# Minibinder variants against UPF0301 protein D2T30_12415

The target was UPF0301 protein D2T30_12415 from Alphaproteobacteria.

Target sequence: MDMTGKLLIAMPGMEDPRFEHAVVAICAHSPEGAMGLIVNKPLPKPAMSDLLGQLGITVPTSDLRGGEPILFGGPVETGRGFVLHSRDWPRGADQAGAIMEVSPDMAMTATRDILEAMASGHGPERALLALGYAGWGPGQLEAEIMSNGWLVADGDAELALGADHATKWMRALGAMGIDPRTLSASAGRA

Starting binder sequence: SEERRQKYKRMIRRAKRQIEKKGWLAAYIILKMILRIMKRYGEDEFYEEVMDLLKEVEAELFDAN

Modelled complex:
């Protein structure tokens, strides 16, 4: 089973507080492991402008898109940025090797180029910058799904890339026809 | 274990295939997965090979002019 491009929705009994009410976009999945980005947990700092300044990326005199937080993508490699974004970028670029296709509607990029494009107004139409990622070893994601630690939903790009992070977990459940109150009982993940 | 040893070999082969076709980000993710598994189980037989590949991939992915 290949979950690439799907969303994982954390069950309410999630014992790891880093994943409590998390919505995770699976960016890569194979028998040997999986990698994903949490898409609904904003970090209070750094601000996008702070990060871009630390990287030496010049921002035009107008404000960078205000109000867009940097996200906690997961506990692995928390010092490295990963951008989940719409596939309208790059346009005519020769950077195919630096971009992972996630789904027909989404890609992931981890290079400075996408940050420069975003700062200059030439980036993808929709993008989320996350620090770190979630990783699973061989068979681990499958076992967690089978033990009811995660629900699996289709990778709706509007939901995944949307800016309303606080309601994303509930909206993902609602799109599946699931009332969160019916989930309170027996999350199996330790 | 011998099963995990064979998995390391398959993953390394997949990473090399991505490198051959210049899939730098995909190779990066595969190599990082290998390192995490090796650390979890205390296995280092392939560590030096994986680190050499990762150094090459990181240079191509992150050390652009």
């Amino acid at each position: 089973m290949d979950m690439t491009g799907k969303l994982l929705i954390a069950m309410p009994g999630m014992e790891d507080p880093r994943f409590e009410h998390a919505v995770v976009a699976i960016c890569a999945h194979s028998p040997e492991g999986a990698m994903g980005l949490i898409v609904n947990k904003p970090l209070p700092k750094p601000a996008m402008s702070d990060l871009l300044g630390q990287l030496g990326i010049t921002v035009p005199t107008s404000d960078l898109r205000g109000g867009e937080p940097i996200l906690f993508g997961g506990p692995v490699e928390t010092g490295r940025g990963f951008v989940l974004h719409s596939r309208d970028w790059p346009r005519g670029a020769d950077q195919a090797g630096a971009i992972m296709e996630v789904s027909p509607d989404m890609a992931m990029t981890a290079t400075r180029d996408i940050l420069e494009a975003m700062a200059s107004g030439h980036g993808p139409e929709r993008a989320l910058l996350a620090l770190g990622y979630a990783g699973w070893g061989p068979g681990q994601l499958e076992a967690e799904i089978m033990s009811n630690g995660w629900l699996v939903a289709d990778g709706d790009a509007e939901l995944a890339l949307g800016a309303d992070h606080a309601t994303k977990w509930m909206r993902a459940l609602g799109a599946m026809g699931i009332d969160p109150r019916t989930l309170s009982a027996s999350a199996g993940r330790a | 274990s011998e099963e995990r040893r064979q998995k390391y070999k398959r993953m390394i082969r997949r990473a090399k295939r991505q490198i051959e076709k210049k899939g730098w980000l995909a190779a990066y993710i595969i190599l990082k997965m290998i390192l995490r598994i090796m650390k979890r189980y205390g296995e280092d037989e392939f560590y030096e090979e994986v680190m050499d590949l990762l150094k090459e991939v990181e240079a191509e992915l992150f050390d652009a002019n």

All structures and changes in binding described here were computed, not measured.

1. L25R replaced a leucine in binder helix 2 that lay against target A98, I99, M100, M108 and T109 and made a backbone hydrogen bond to G97. The design came out behind in the prediction. It could not be placed reliably, but a charged side chain probably suited this largely nonpolar patch poorly.

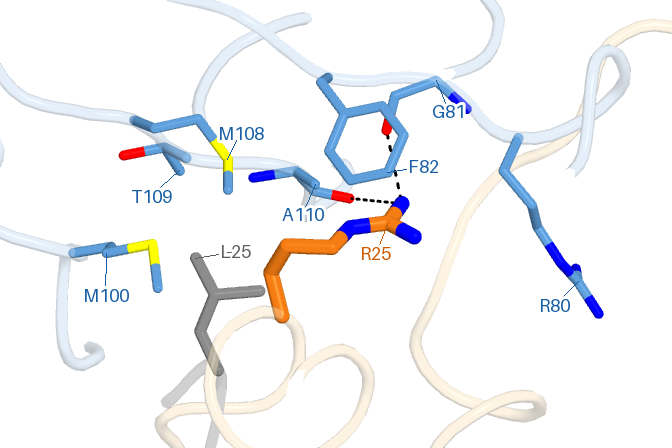
L25R near target F82, M100, M108 and A110, with the old side chain gray, the new one orange and target residues blue. Dashes in these pictures mark polar contacts in a single prediction; the text counts only contacts that most of the models share.

2. L61E changed a leucine in the binder's C-terminal loop that touched target A98 and T111. The replacement was predicted to be deleterious. No dependable model of the complex emerged; partly burying a carboxylate may have been costly.

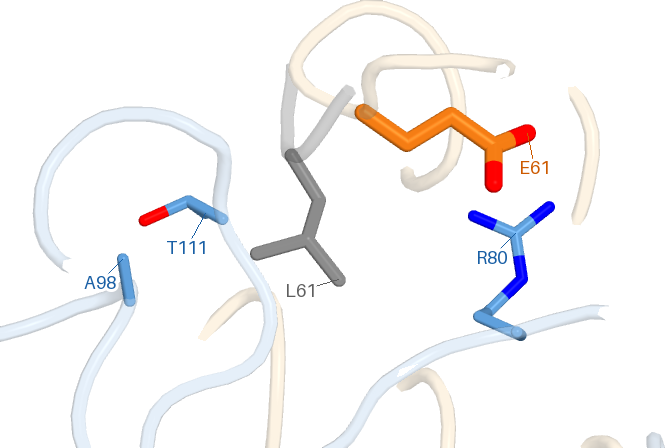
L61E laid onto the parent's pose, with target R80, A98 and T111.

3. Y28E and K32M altered helix 2, where the tyrosine hydrogen-bonded to target R80 and the lysine formed a salt bridge with target E77. Together they were predicted to be neutral, and neither was kept. Binder E28 formed a salt bridge with target R80, while binder M32 lay against target F82 and Y133. These contacts may have offset the lost pairing with E77.

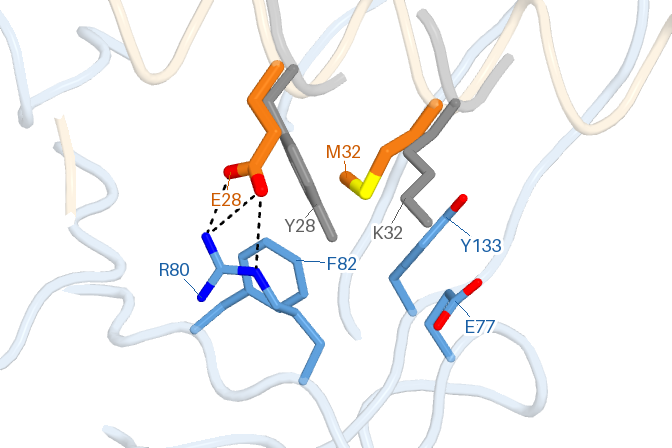
Y28E and K32M with target E77, R80, F82 and Y133.

4. A26R lengthened a helix 2 residue that only grazed target M100. Predicted affinity was higher, and this design became the parent sequence. The arginine rested against M100, suggesting that its long aliphatic stem supplied packing beyond alanine's reach. The gain came despite losing the salt bridge from binder R10 to target E32 and the hydrogen bond from binder Y28 to target R80.

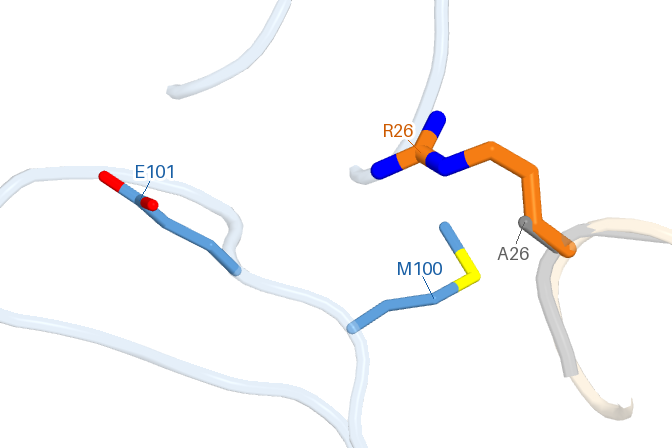
A26R with target M100 and E101.

5. F62E replaced a binder loop phenylalanine that leaned on target R80. It was predicted to diminish binding. Although glutamate could in principle pair with arginine, no reliable binding mode was found. The position probably needed a nonpolar side chain.

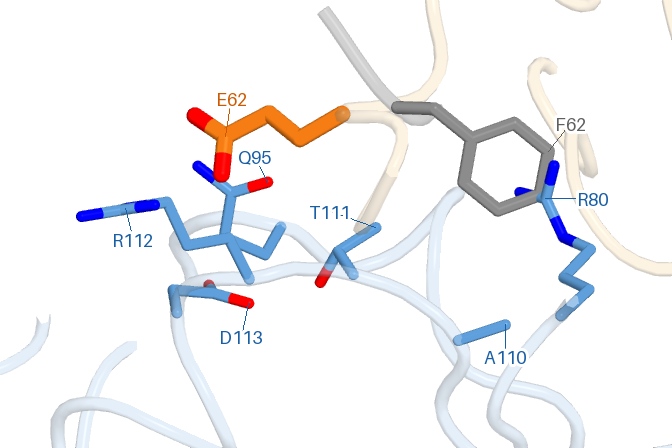
F62E with target R80, A110, T111 and R112.

6. L25R was made in the parent sequence carrying A26R, where the leucine contacted target G97, A98, M100, M108, T109 and A110. Predicted affinity was far lower. The binder's placement was again uncertain, consistent with this patch accommodating a long, charged residue poorly.

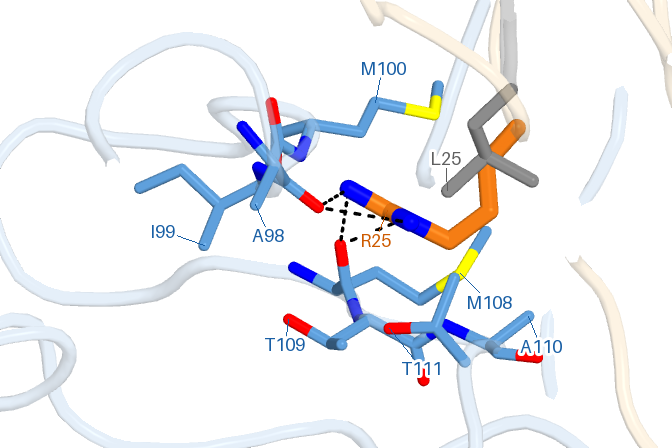
L25R with target A98, M100, M108, T109 and A110.

7. K7M changed a helix 1 lysine that just brushed target P138. The design came out ahead in the prediction, and K7M joined A26R in the parent sequence. The methionine settled against target E32 and P138, plausibly because its nonpolar chain suited the proline ring. Other changes may have contributed: binder R10 regained its salt bridge, and binder R26 and Y28 hydrogen-bonded to the target's E101 backbone and E77, respectively, although binder E58 lost a salt bridge to target R80.

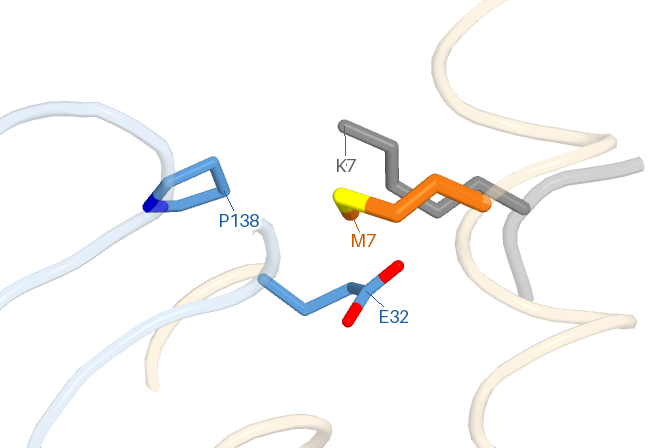
K7M with target E32 and P138.

8. K32R and F62I replaced the helix 2 lysine touching target E77 and the loop phenylalanine touching target R80 and A110. The pair was predicted to boost binding greatly, and both entered the parent sequence. Binder R32 formed a salt bridge with target E77 and a hydrogen bond to Y133. Binder I62 nestled against target G81, A110, T111 and L115, and its backbone hydrogen-bonded to R80, G81 and A110. The binder also shifted: its L25 and Y28 reached target F82, while its M7 left target P138, its R10 left E32 and its W24 left G97. Arginine's reach and a closer-fitting loop may both have helped, but their effects were not separated.

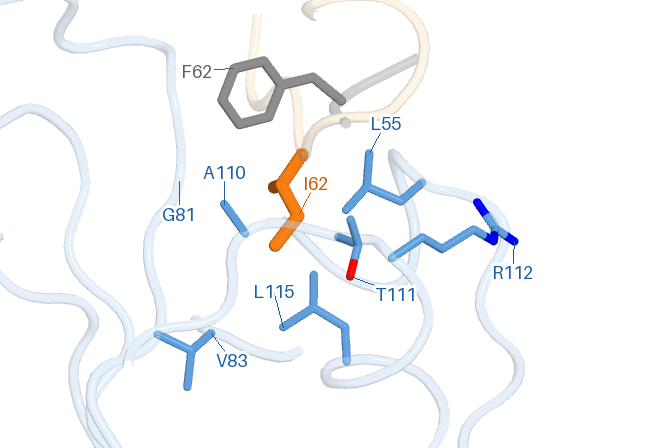
F62I with the old binder laid onto the new pose, beside target G81, A110, T111 and L115.

9. M7K restored lysine in helix 1, where the methionine now rested only on target E32. Predicted affinity was essentially unchanged, and M7 stayed. The lysine made only glancing contact with E32. Methionine's earlier advantage may have faded once the shift took it away from target P138.

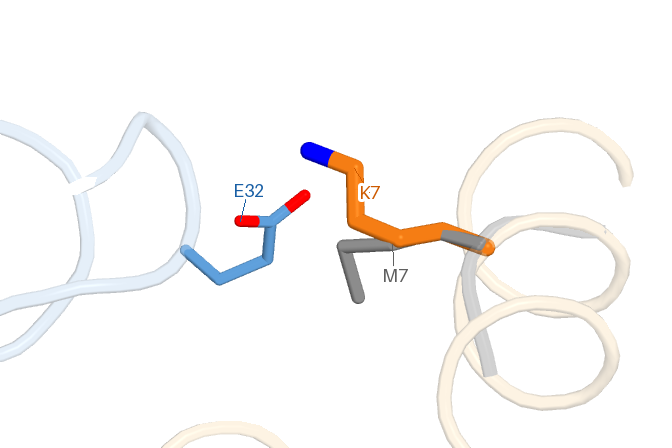
M7K with target E32.

10. L25A and M33W changed helix 2, where the leucine touched target F82, M100, M108, T109 and A110, and the methionine touched target E32, G33 and A34. The design came out level in the prediction and was not adopted. Binder A25 retained only target M100 and M108. Binder W33 kept the methionine's partners, extended to target A28 and S30, and hydrogen-bonded to the A34 backbone. The larger ring may have compensated for the smaller residue at 25, or both replacements may have mattered little.

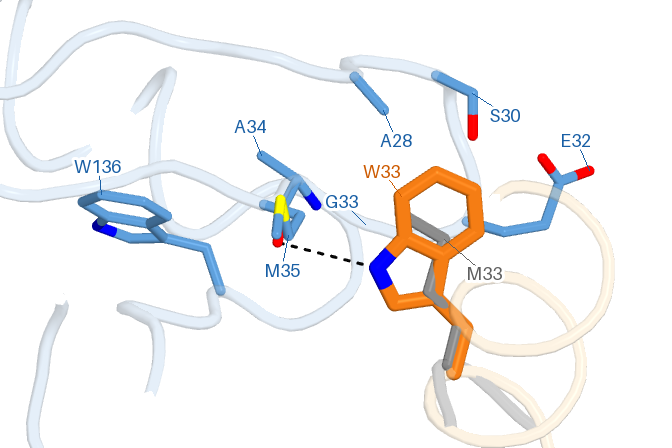
M33W with target A28, S30, E32, G33 and A34.

11. L25Y and A64D replaced the same leucine and a binder loop alanine that touched target L131 and hydrogen-bonded through its backbone to Q54 and G79. The combination was predicted to be strongly deleterious. There was no trustworthy pose to explain why. Tyrosine might have crowded its patch, or aspartate might have put charge against target L131, but neither could be blamed alone.

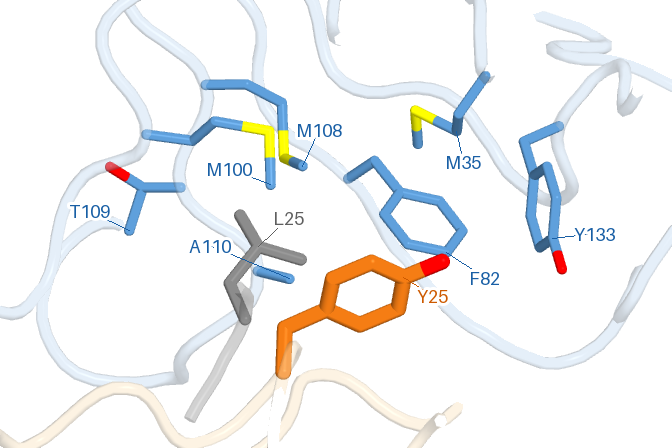
L25Y with target M35, F82, M100, M108 and Y133.

12. L25I and R32N altered the helix 2 leucine on the patch around target F82 and M100, and the arginine bonded to target E77 and Y133. Predicted affinity was lower. Binder I25 lost target F82 but kept the rest of the patch, while binder N32 lost target E77 and scarcely reached Y133. Asparagine's short, uncharged side chain, isoleucine's different branching, or both could have been responsible.

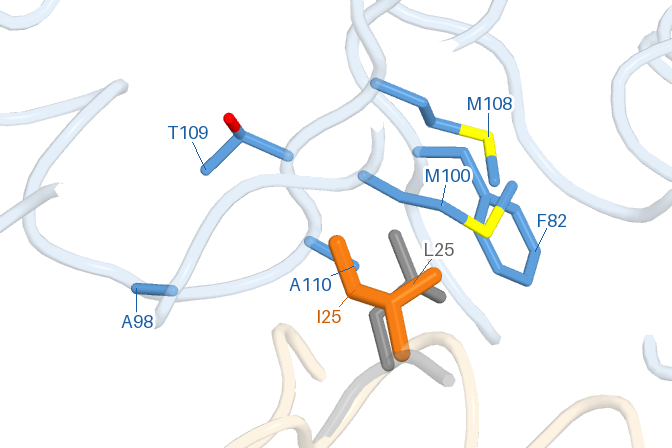
L25I with target F82, M100, M108, T109 and A110.

13. N65T changed the binder's terminal residue, whose backbone hydrogen-bonded to target Q54. The replacement was predicted to be neutral and was not kept. Threonine preserved that bond and touched target G79, and binder A64 reached target L51. A contact made through the backbone probably depended little on the side chain.

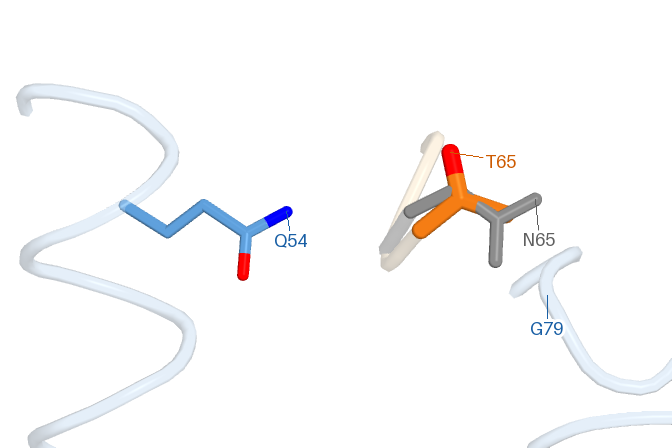
N65T with target Q54 and G79.

14. R36K replaced a helix 2 arginine lying against target G135. The prediction put the design on a par with the parent sequence, which was retained. Lysine lay against target W136 and G137 instead, apparently an even trade along the same stretch of surface.

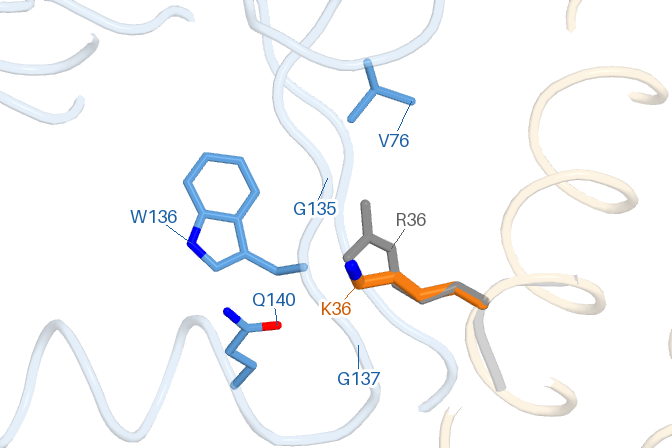
R36K with target G135, W136 and G137.

15. R26K exchanged the helix 2 arginine resting on target M100 for lysine. Predicted binding hardly moved, and R26 stayed. Lysine also rested on M100, supporting the idea that a long aliphatic stem mattered more here than the particular charged tip.

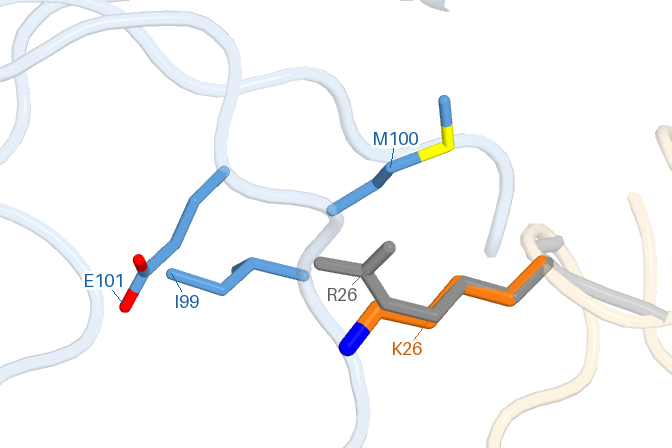
R26K with target I99, M100 and E101.

16. L61F enlarged the binder loop leucine that now touched target R80 and A110. The design came out about even in the prediction and was set aside. Phenylalanine kept both partners, reached target T111 and made a backbone hydrogen bond to R80. Taken with L61E, this suggested that nonpolar character counted for more than extra bulk.

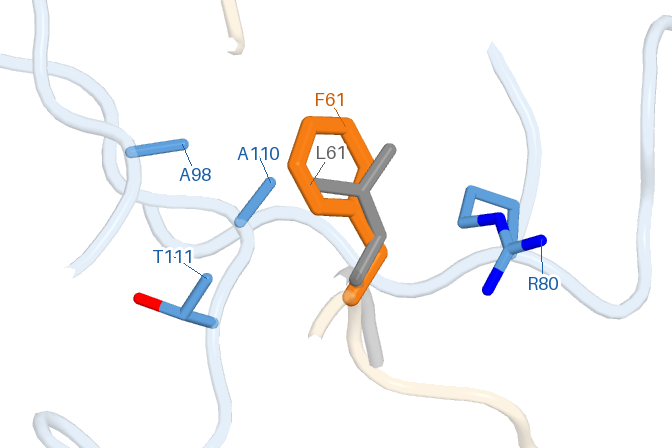
L61F with target R80, A110 and T111.

17. E58N removed the charge of a helix 3 glutamate that formed a salt bridge with target R80 but also sat near the negatively charged target E77. The replacement was predicted to be neutral and was not carried forward. Asparagine hydrogen-bonded to R80, and binder Y28 gained contacts with target E77 and Y133. Relief of the repulsion may have balanced the lost salt bridge.

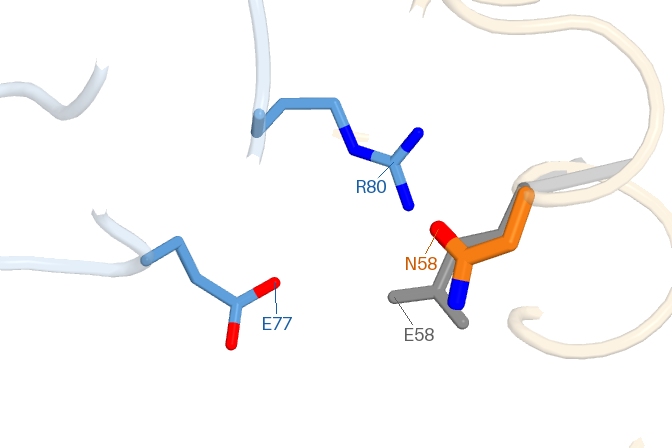
E58N with target E77 and R80.

The best design overall was design 8, carrying K7M, A26R, K32R and F62I. It came out far ahead of the starting sequence in the prediction, with a confidently modelled interface.

Final binder sequence: SEERRQMYKRMIRRAKRQIEKKGWLRAYIILRMILRIMKRYGEDEFYEEVMDLLKEVEAELIDAN

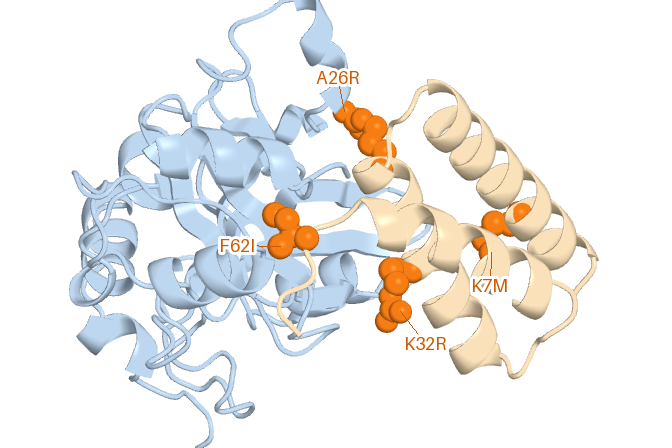
The final complex, with the target pale blue, the binder pale orange and side chains that differ from the start as orange spheres.

The predictions favored an interface carried by binder helix 2 and the C-terminal loop. On the helix, they favored leucine at 25 against target F82, M100 and M108, and a long side chain, arginine or lysine, at 26 over target M100. In the loop, they favored a nonpolar residue, leucine or phenylalanine, at 61. The largest predicted gain paired arginine at 32, reaching target E77 and Y133, with isoleucine at 62, fitting against target A110, T111 and L115. In the final pose, binder positions 7, 36, 58 and 65 tolerated the alternatives tried. The predictions favored avoiding arginine at 25 and glutamate at 61 or 62, as well as the combinations L25Y with A64D and L25I with R32N.